Designing a nanobody against a pentatricopeptide repeat protein

This site poses a problem of mixed chemistry. Its helices expose aromatic and aliphatic side chains among polar and charged ones, so a binder must cover oily surface without stranding groups that need hydrogen bonds. The target is a pentatricopeptide repeat-containing protein from Phaseolus angularis, possibly a single domain of it. Every structure and binding outcome here is computed, not measured.

Target: MSNKQKIHLHCHSRPPSPDHDNVHNSVSQFRSMFHMRPLPSIYQFGQILGSLTRMKHYSTTTSLFKQMELKGIQSNLVILNIVIYCFWSLS

Starting nanobody: EVQLVESGGGLVQPGGSLRLSCAASGGTDRYNVMGWFRQAPGKEREFVAAIILSGGTTAYADSVKGRFTISADNSKNTAYLQMNSLKPEDTAVYYCAKMRYFRFADWGQGTLVTVSS

Computed backbone of the complex, before any changes:
């Protein structure tokens, strides 16, 4: 029977599209959280926004924050600081 | 230096409302951010609310969400805190603060809010 471990790692000379799948997964996770009941804690939203900001996806972060605001989810100081940093980085 | 002047504190019964104002004069960071903090006797100062004056983006502490509303008049460099459904635990000295370089660095002298029968 073949070894099930053969799929998990084979890296080539060029890295894969670096953050595409990670960013896509983070955005999908963030948006799916709007449908959870009860809503996830504001800290869980902040963790994803912080992660995207560390990966330098500033426009993505501010877009997700805008969606948060449109849904009436009130922010906290941590997320505000993240968003201010993203605005600074984009200008 | 930046000067911050708070007003609107006072004594109010539980369930009542107050509106605080904070006028800022002097220097502005690229993004003009003002906020409110409070300190109750024997407690550490805690965050209440903040606003980016030019864009209207707001943030709140969990303890005040749904009861307090921060707003601003960017032309007057002034932030406001509408405090509704006040509770005795909201009793504190309220400080206006202004952000510089990603931290609240300029502070007012404070205005006392007392919520008591």
């Amino acid at each position: 029977m073949s070894n099930k471990q053969k799929i998990h790692l084979h890296c080539h000379s060029r890295p894969p599209s670096p953050d595409h799948d990670n960013v896509h997964n983070s955005v999908s996770q963030f948006r799916s959280m709007f449908h959870m009941r009860p809503l996830p804690s504001i800290y869980q939203f902040g963790q994803i926004l912080g992660s995207l900001t560390r990966m330098k996806h500033y426009s993505t972060t501010t877009s997700l924050f805008k969606q948060m605001e449109l849904k009436g989810i009130q922010s906290n100081l941590v997320i505000l600081n993240i968003v201010i940093y993203c605005f600074w980085s984009l200008s | 230096e930046v000067q911050l002047v708070e007003s609107g504190g006072g004594l109010v019964q539980p369930g009542g409302s107050l509106r605080l104002s904070c006028a800022a004069s002097g220097g502005t960071d690229r993004y003009n951010v003002m906020g409110w903090f409070r300190q109750a006797p024997g407690k550490e100062r805690e965050f209440v609310a903040a606003i980016i004056l030019s864009g209207g983006t707001t943030a709140y502490a969990d303890s005040v969400k749904g009861r307090f509303t921060i707003s601003a008049d960017n032309s007057k460099n002034t932030a406001y805190l509408q405090m509704n459904s006040l509770k005795p635990e909201d009793t504190a000295v309220y400080y206006c603060a202004k952000m510089r370089y990603f931290r609240f660095a300029d502070w007012g002298q404070g205005t006392l809010v007392t919520v008591s029968s």

Numbering is sequential along each chain, not by an antibody scheme. Edits always refer to the binder, and the starting design is the first running best.

1. What do V33W and M99Q do? Binder V33 in CDR1 and M99 in CDR3 both rest on target I84. Result: the pair is expected to hurt greatly, and no reliable pose emerges. Tryptophan may crowd I84, or glutamine may cover it poorly.

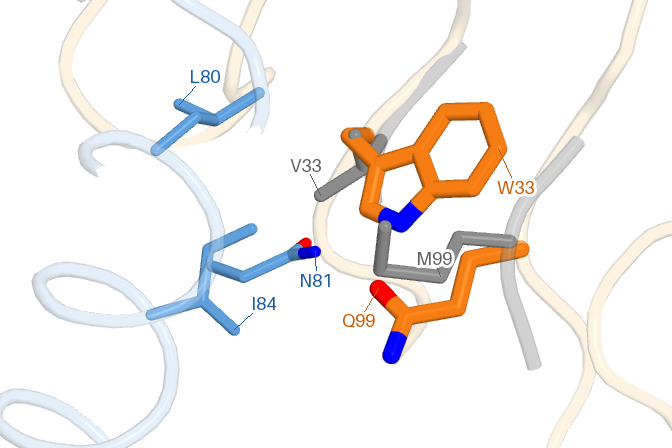
V33W and M99Q on the earlier pose near target L80, N81 and I84, with old side chains gray, new ones orange and target residues blue. Dashes in these pictures mark polar contacts in a single prediction; a bond that most other predictions lack is treated as absent in the text.

2. How do R30E, A59N and F102L fare? R30 (CDR1) lies against target W88 and hydrogen-bonds to S91. A59 (CDR2) meets target S75, N76 and L80, while F102 (CDR3) covers I84, Y85 and W88. Result: predicted binding diminishes sharply, and the placement is uncertain. Charge reversal, crowding at 59 or a lost ring could each be responsible.

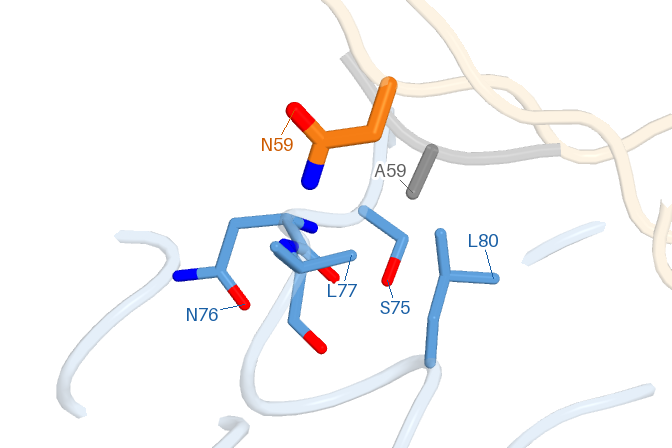
A59N beside target S75, N76, L77 and L80.

3. What follows from Y31S with F102R? Y31 (CDR1) contacts target F87 and W88 and hydrogen-bonds to the F87 backbone; F102 also contacts W88. Result: this is expected to hurt badly, leaving no dependable pose. Both rings give way to polar side chains, probably uncovering the target's aromatic patch.

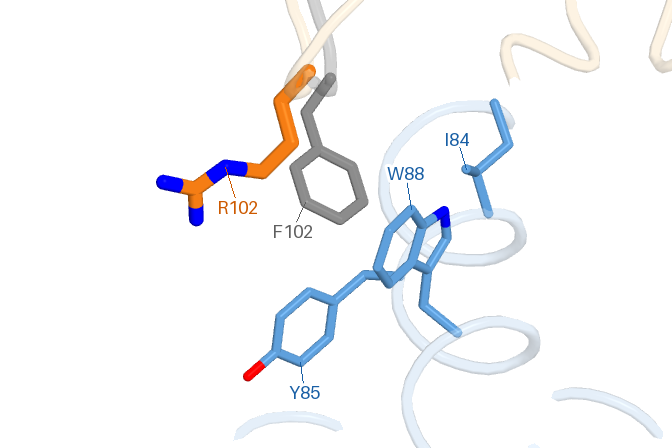
F102R on the earlier pose, with target I84, Y85 and W88.

4. What about D29L, M99T and F102L? D29 (CDR1) grazes target W88, and M99 and F102 share I84. Result: the variant is predicted to diminish binding steeply and cannot be placed with confidence. Smaller CDR3 side chains may fall short of the helix, though no edit is isolated.

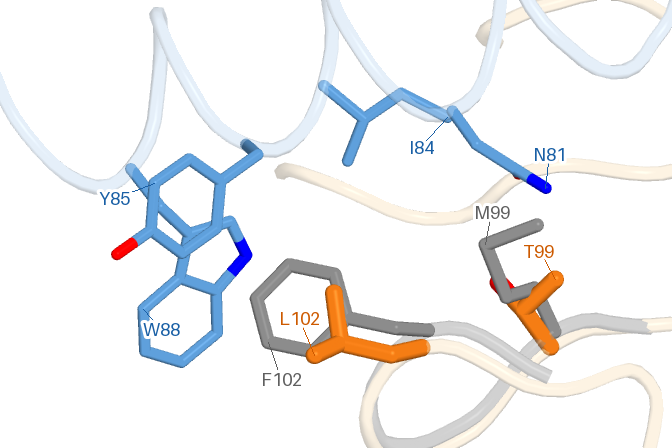
F102L and M99T on the earlier pose, with target N81, I84, Y85 and W88.

5. How does the site respond to I52K, T57R and F104W? In CDR2, I52 sits against target L80, I84 and F87, and T57 against F65. F104 (CDR3) only brushes target L77. Result: the set is expected to hurt severely, with no convincing pose. Putting lysine's charge among oily residues is one plausible cause.

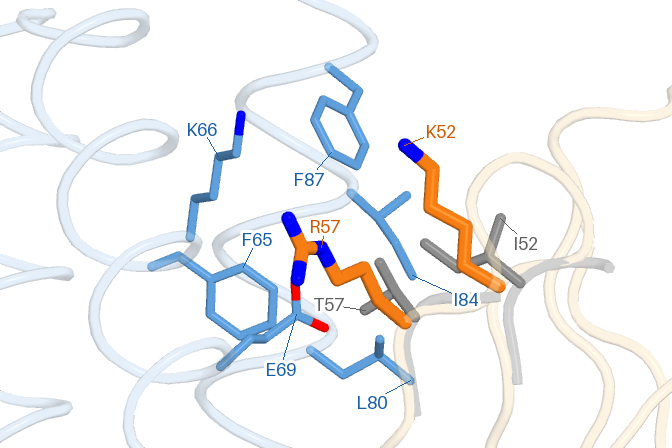
I52K and T57R on the earlier pose, with target F65, K66, E69, L80, I84 and F87.

6. What does Y31S do alone? The tyrosine supplies a ring against target F87 and W88, plus a hydrogen bond. Result: a large fall in binding is predicted, again without a reliable pose. This edit alone is enough to do harm, probably because serine is too small to cover those rings.

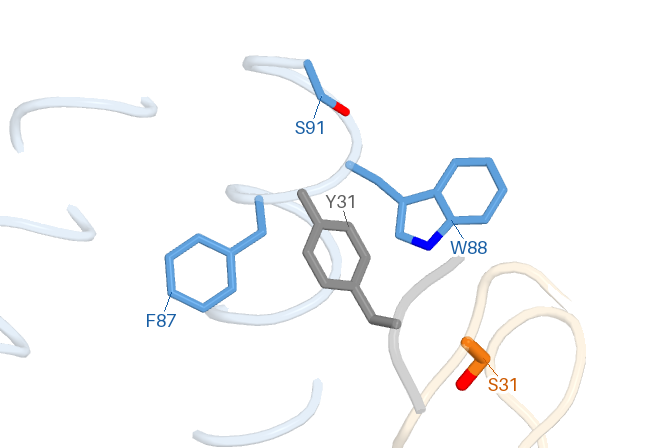
Y31S on the earlier pose, with target F87, W88 and S91.

7. What happens with G55V and R103T? Neither G55 (CDR2) nor R103 (CDR3) consistently touches the target. Result: the pair is expected to hurt. V55 skims target F87, T103 makes no lasting contact, and binder R30 no longer packs against W88. A change in loop shape is possible, but the contacts leave the cause unclear.

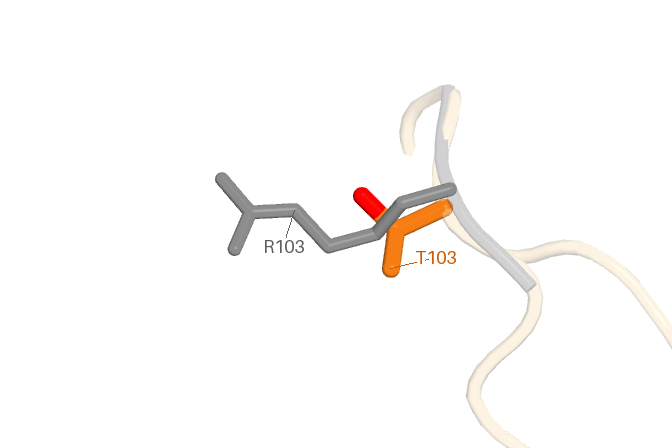
R103T, with no target residue close enough to draw.

8. How does Y31K compare? It replaces the ring on target F87 and W88 with a flexible, charged chain. Result: binding is predicted to diminish. K31 merely grazes target S91. Binder R30 loses its hold on W88 and S91, and I52 leaves F87, although F104 settles against L77. Position 31 seems to support its neighbors' contacts too.

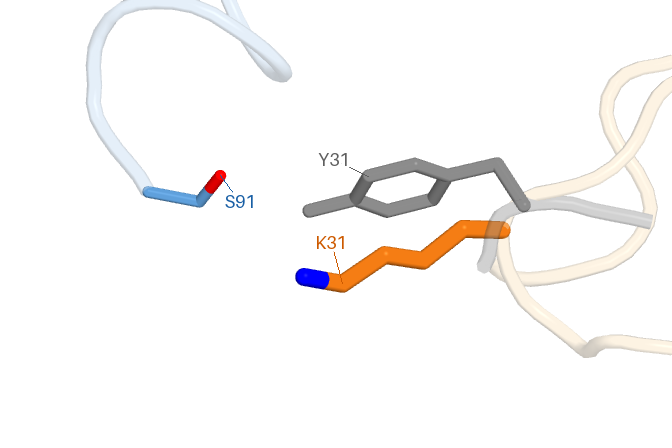
Y31K near target S91, with the old binder laid onto the new pose.

9. What comes of T57G and F102A? T57 touches target F65, and F102 spans I84, Y85 and W88. Result: the edits are expected to hurt heavily, and no trustworthy pose forms. Trimming both side chains likely removes packing from separate parts of the site.

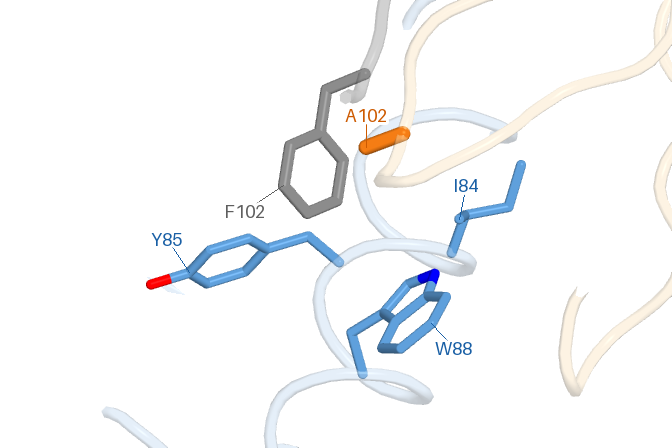
F102A with target I84, Y85 and W88.

10. Where do D29A, V33P and F104M lead? V33 packs against target I84, while D29 and F104 lightly touch W88 and L77, respectively. Result: predicted binding diminishes greatly, and the pose is unresolved. Proline may distort the end of CDR1, but the other edits could contribute.

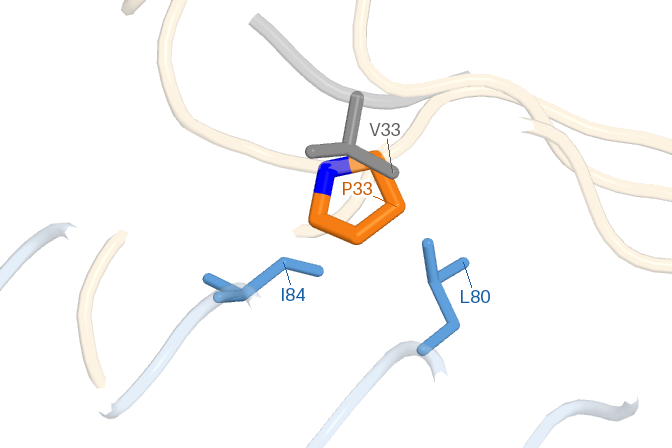
V33P on the earlier pose, with target L80 and I84.

11. What is the effect of Y31I and Y101R? Y31 packs against target F87 and W88 and bonds to the F87 backbone; Y101 (CDR3) has no stable contact. Result: the pair is predicted to boost binding and becomes the running best. I31 keeps the packing without the hydrogen bond, suggesting that nonpolar coverage matters more. R101 has no stable contact either, and credit cannot be divided.

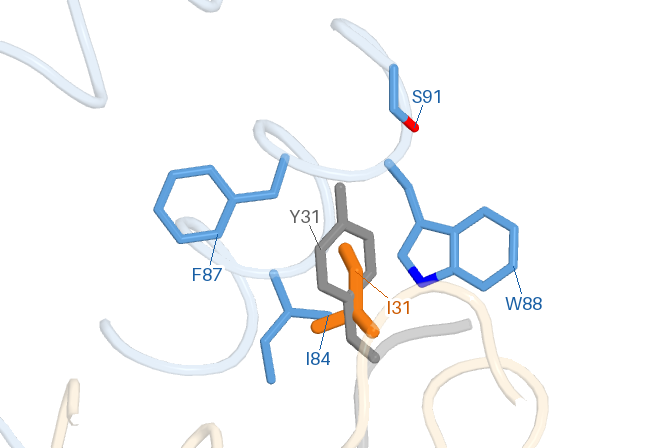
Y31I with target I84, F87, W88 and S91.

12. What does M99R bring? The methionine lies against target I84. Result: this edit is expected to help, and it joins I31 and R101 in the running best. R99 keeps that contact and hydrogen-bonds to target N81. Binder T57 gains a hydrogen bond to target E69, and R101 reaches W88, while I52 and F102 leave I84. Arginine likely fits because its carbon chain covers oily surface while its tip finds a polar partner.

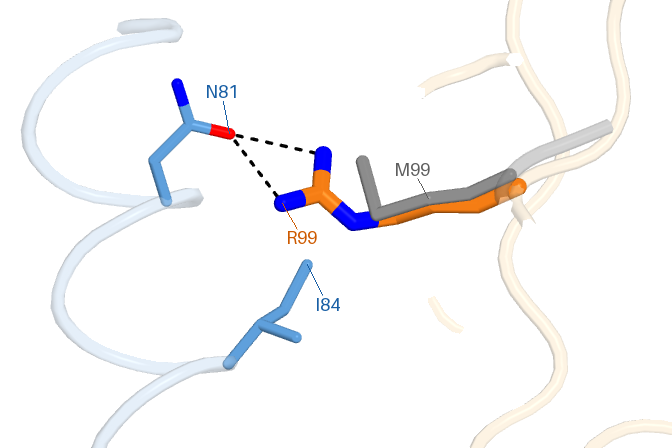
M99R with target N81 and I84.

13. How do R30S and I31Y play out? R30 contacts target W88 and S91, hydrogen-bonding to the latter, and I31 covers F87 and W88. Result: they are predicted to diminish binding sharply. Y31 recovers its original contacts, but S30 has no steady ones. Losing arginine's reach is a likely cause, though reverting position 31 may also cost something.

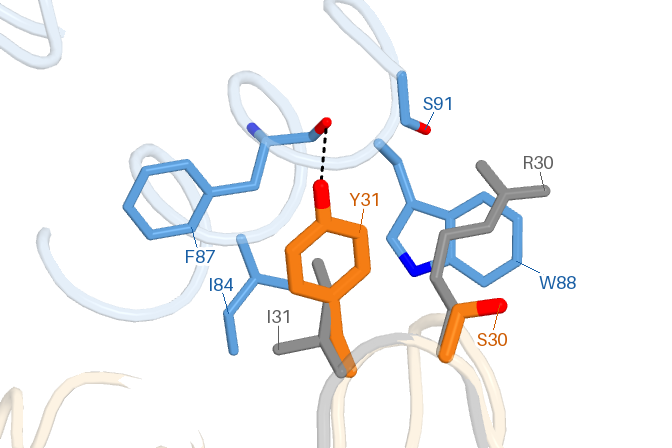
I31Y and R30S with target I84, F87, W88 and S91.

14. What changes with D29F and F102M? D29 skims target W88, and F102 now rests on Y85 and W88. Result: this variant is expected to hurt. F29 finds no regular partner, and M102 keeps Y85 but loses W88, although binder I52 regains I84. A ring may bridge the target's aromatic residues better than methionine does.

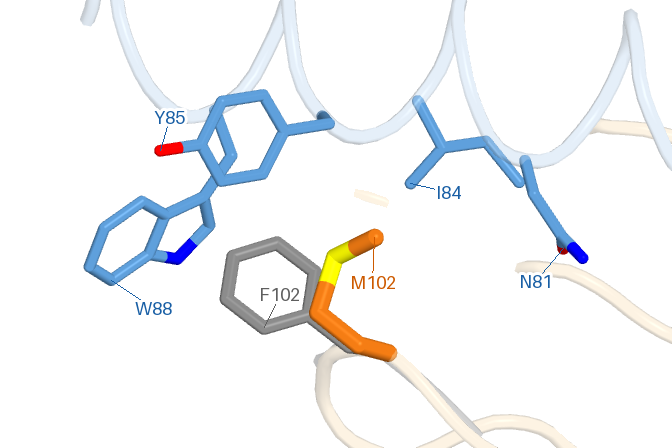
F102M with target N81, I84, Y85 and W88.

15. What do I31T and F104Y produce? I31 covers target F87 and W88, while F104 grazes L77. Result: a steep drop in binding is predicted, with no credible pose. Each edit introduces a hydroxyl, and either position may prefer to stay nonpolar.

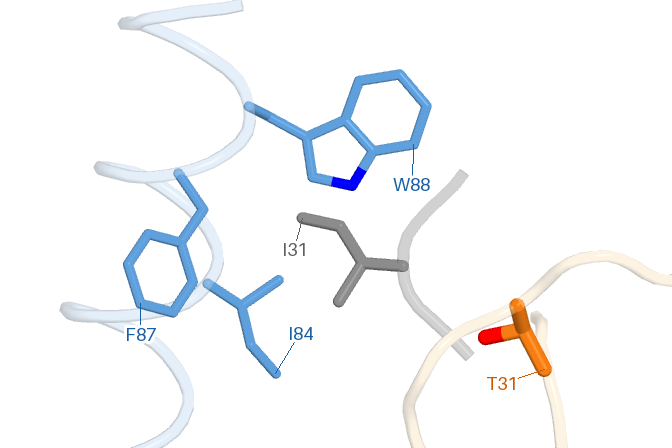
I31T on the earlier pose, with target I84, F87 and W88.

16. How does R101I perform? R101 now lies against target W88. Result: the edit is expected to hurt. I101 makes no lasting contact, though binder I52 returns to I84. Isoleucine probably lacks the reach, and it cannot offer the attraction between a positive charge and an aromatic ring.

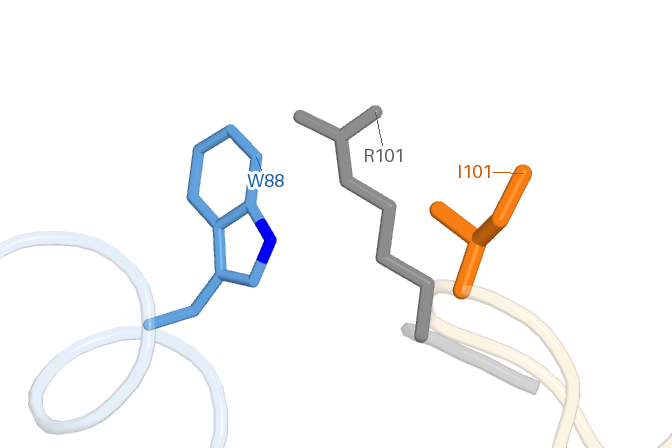
R101I with target W88.

17. What does F104G do? The phenylalanine has only a light touch on target L77. Result: binding is predicted to diminish greatly, and the model finds no secure pose. So faint a contact does not explain this. The ring may support CDR3's shape, whereas glycine would loosen the loop.

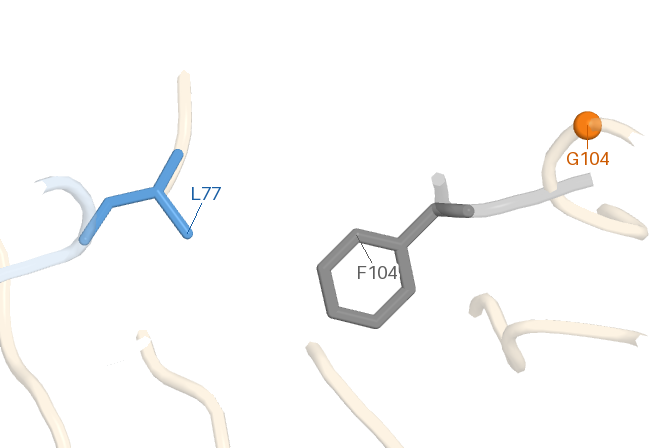
F104G on the earlier pose, with target L77.

18. What follows from R30K, I31F and T57H? R30 holds target W88 and S91, I31 covers F87 and W88, and T57 touches F65 and hydrogen-bonds to E69. Result: together they are predicted to boost binding, giving a new running best. K30 and F31 preserve their predecessors' contacts. H57 keeps F65 and the E69 bond while adding target K66 and F87, and binder I52 regains I84. Histidine's polar ring plausibly suits this mixed surface, but no edit is tested alone.

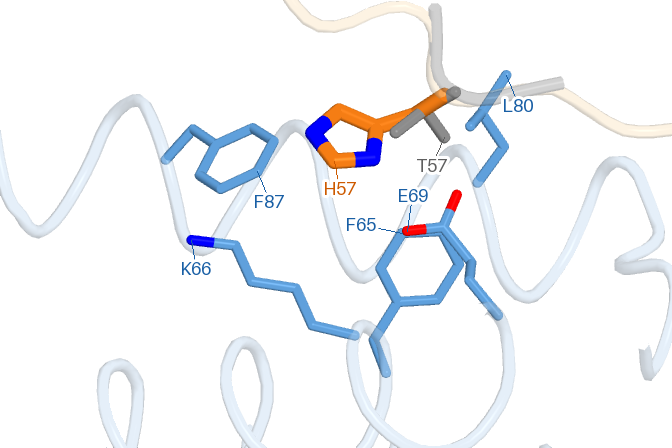
T57H with target F65, K66, E69, L80 and F87.

The overall best is variant 18, carrying R30K, Y31F, T57H, M99R and Y101R relative to the start. Its modelled interface is confident, and it is predicted to bind far better than the starting design.

Final nanobody: EVQLVESGGGLVQPGGSLRLSCAASGGTDKFNVMGWFRQAPGKEREFVAAIILSGGHTAYADSVKGRFTISADNSKNTAYLQMNSLKPEDTAVYYCAKRRRFRFADWGQGTLVTVSS

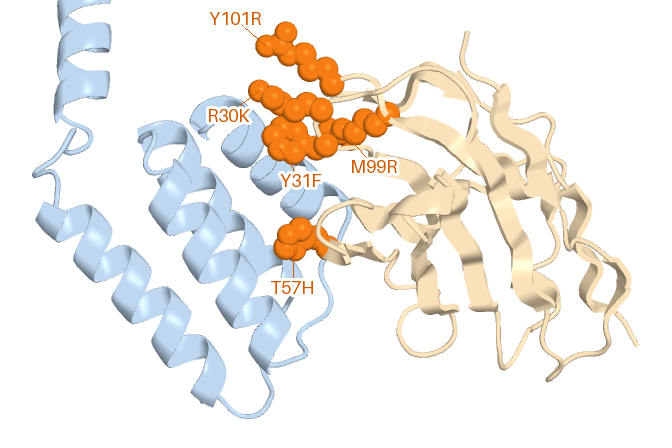
The final complex, with the target pale blue, the binder pale orange and side chains that differ from the start as orange spheres.

What does this target want? The predictions favor nonpolar cover for its I84, Y85, F87 and W88: a sizable hydrophobic residue at binder 31, phenylalanine at 102, and the aliphatic V33 and I52. Around that patch they favor long, positively charged side chains, with arginine at 99 reaching target N81, arginine at 101 against W88, and lysine or arginine at 30 reaching S91. Histidine at 57 appears to suit target F65 and E69, although it arrives with other edits.

The best model also retains binder F47 against target L77, A59 against S75, N76 and L80, and hydrogen bonds from framework Y60 and K65 to the backbone of target S75 and Q74. Of these, only A59 is ever edited.

The predictions argue against serine or lysine at binder 31, isoleucine at 101, and stripping the ring from 104 despite its faint contact. With less certainty, because the edits come in groups, they also disfavor replacing F102, disturbing V33 or I52, and putting a short or acidic residue at 30.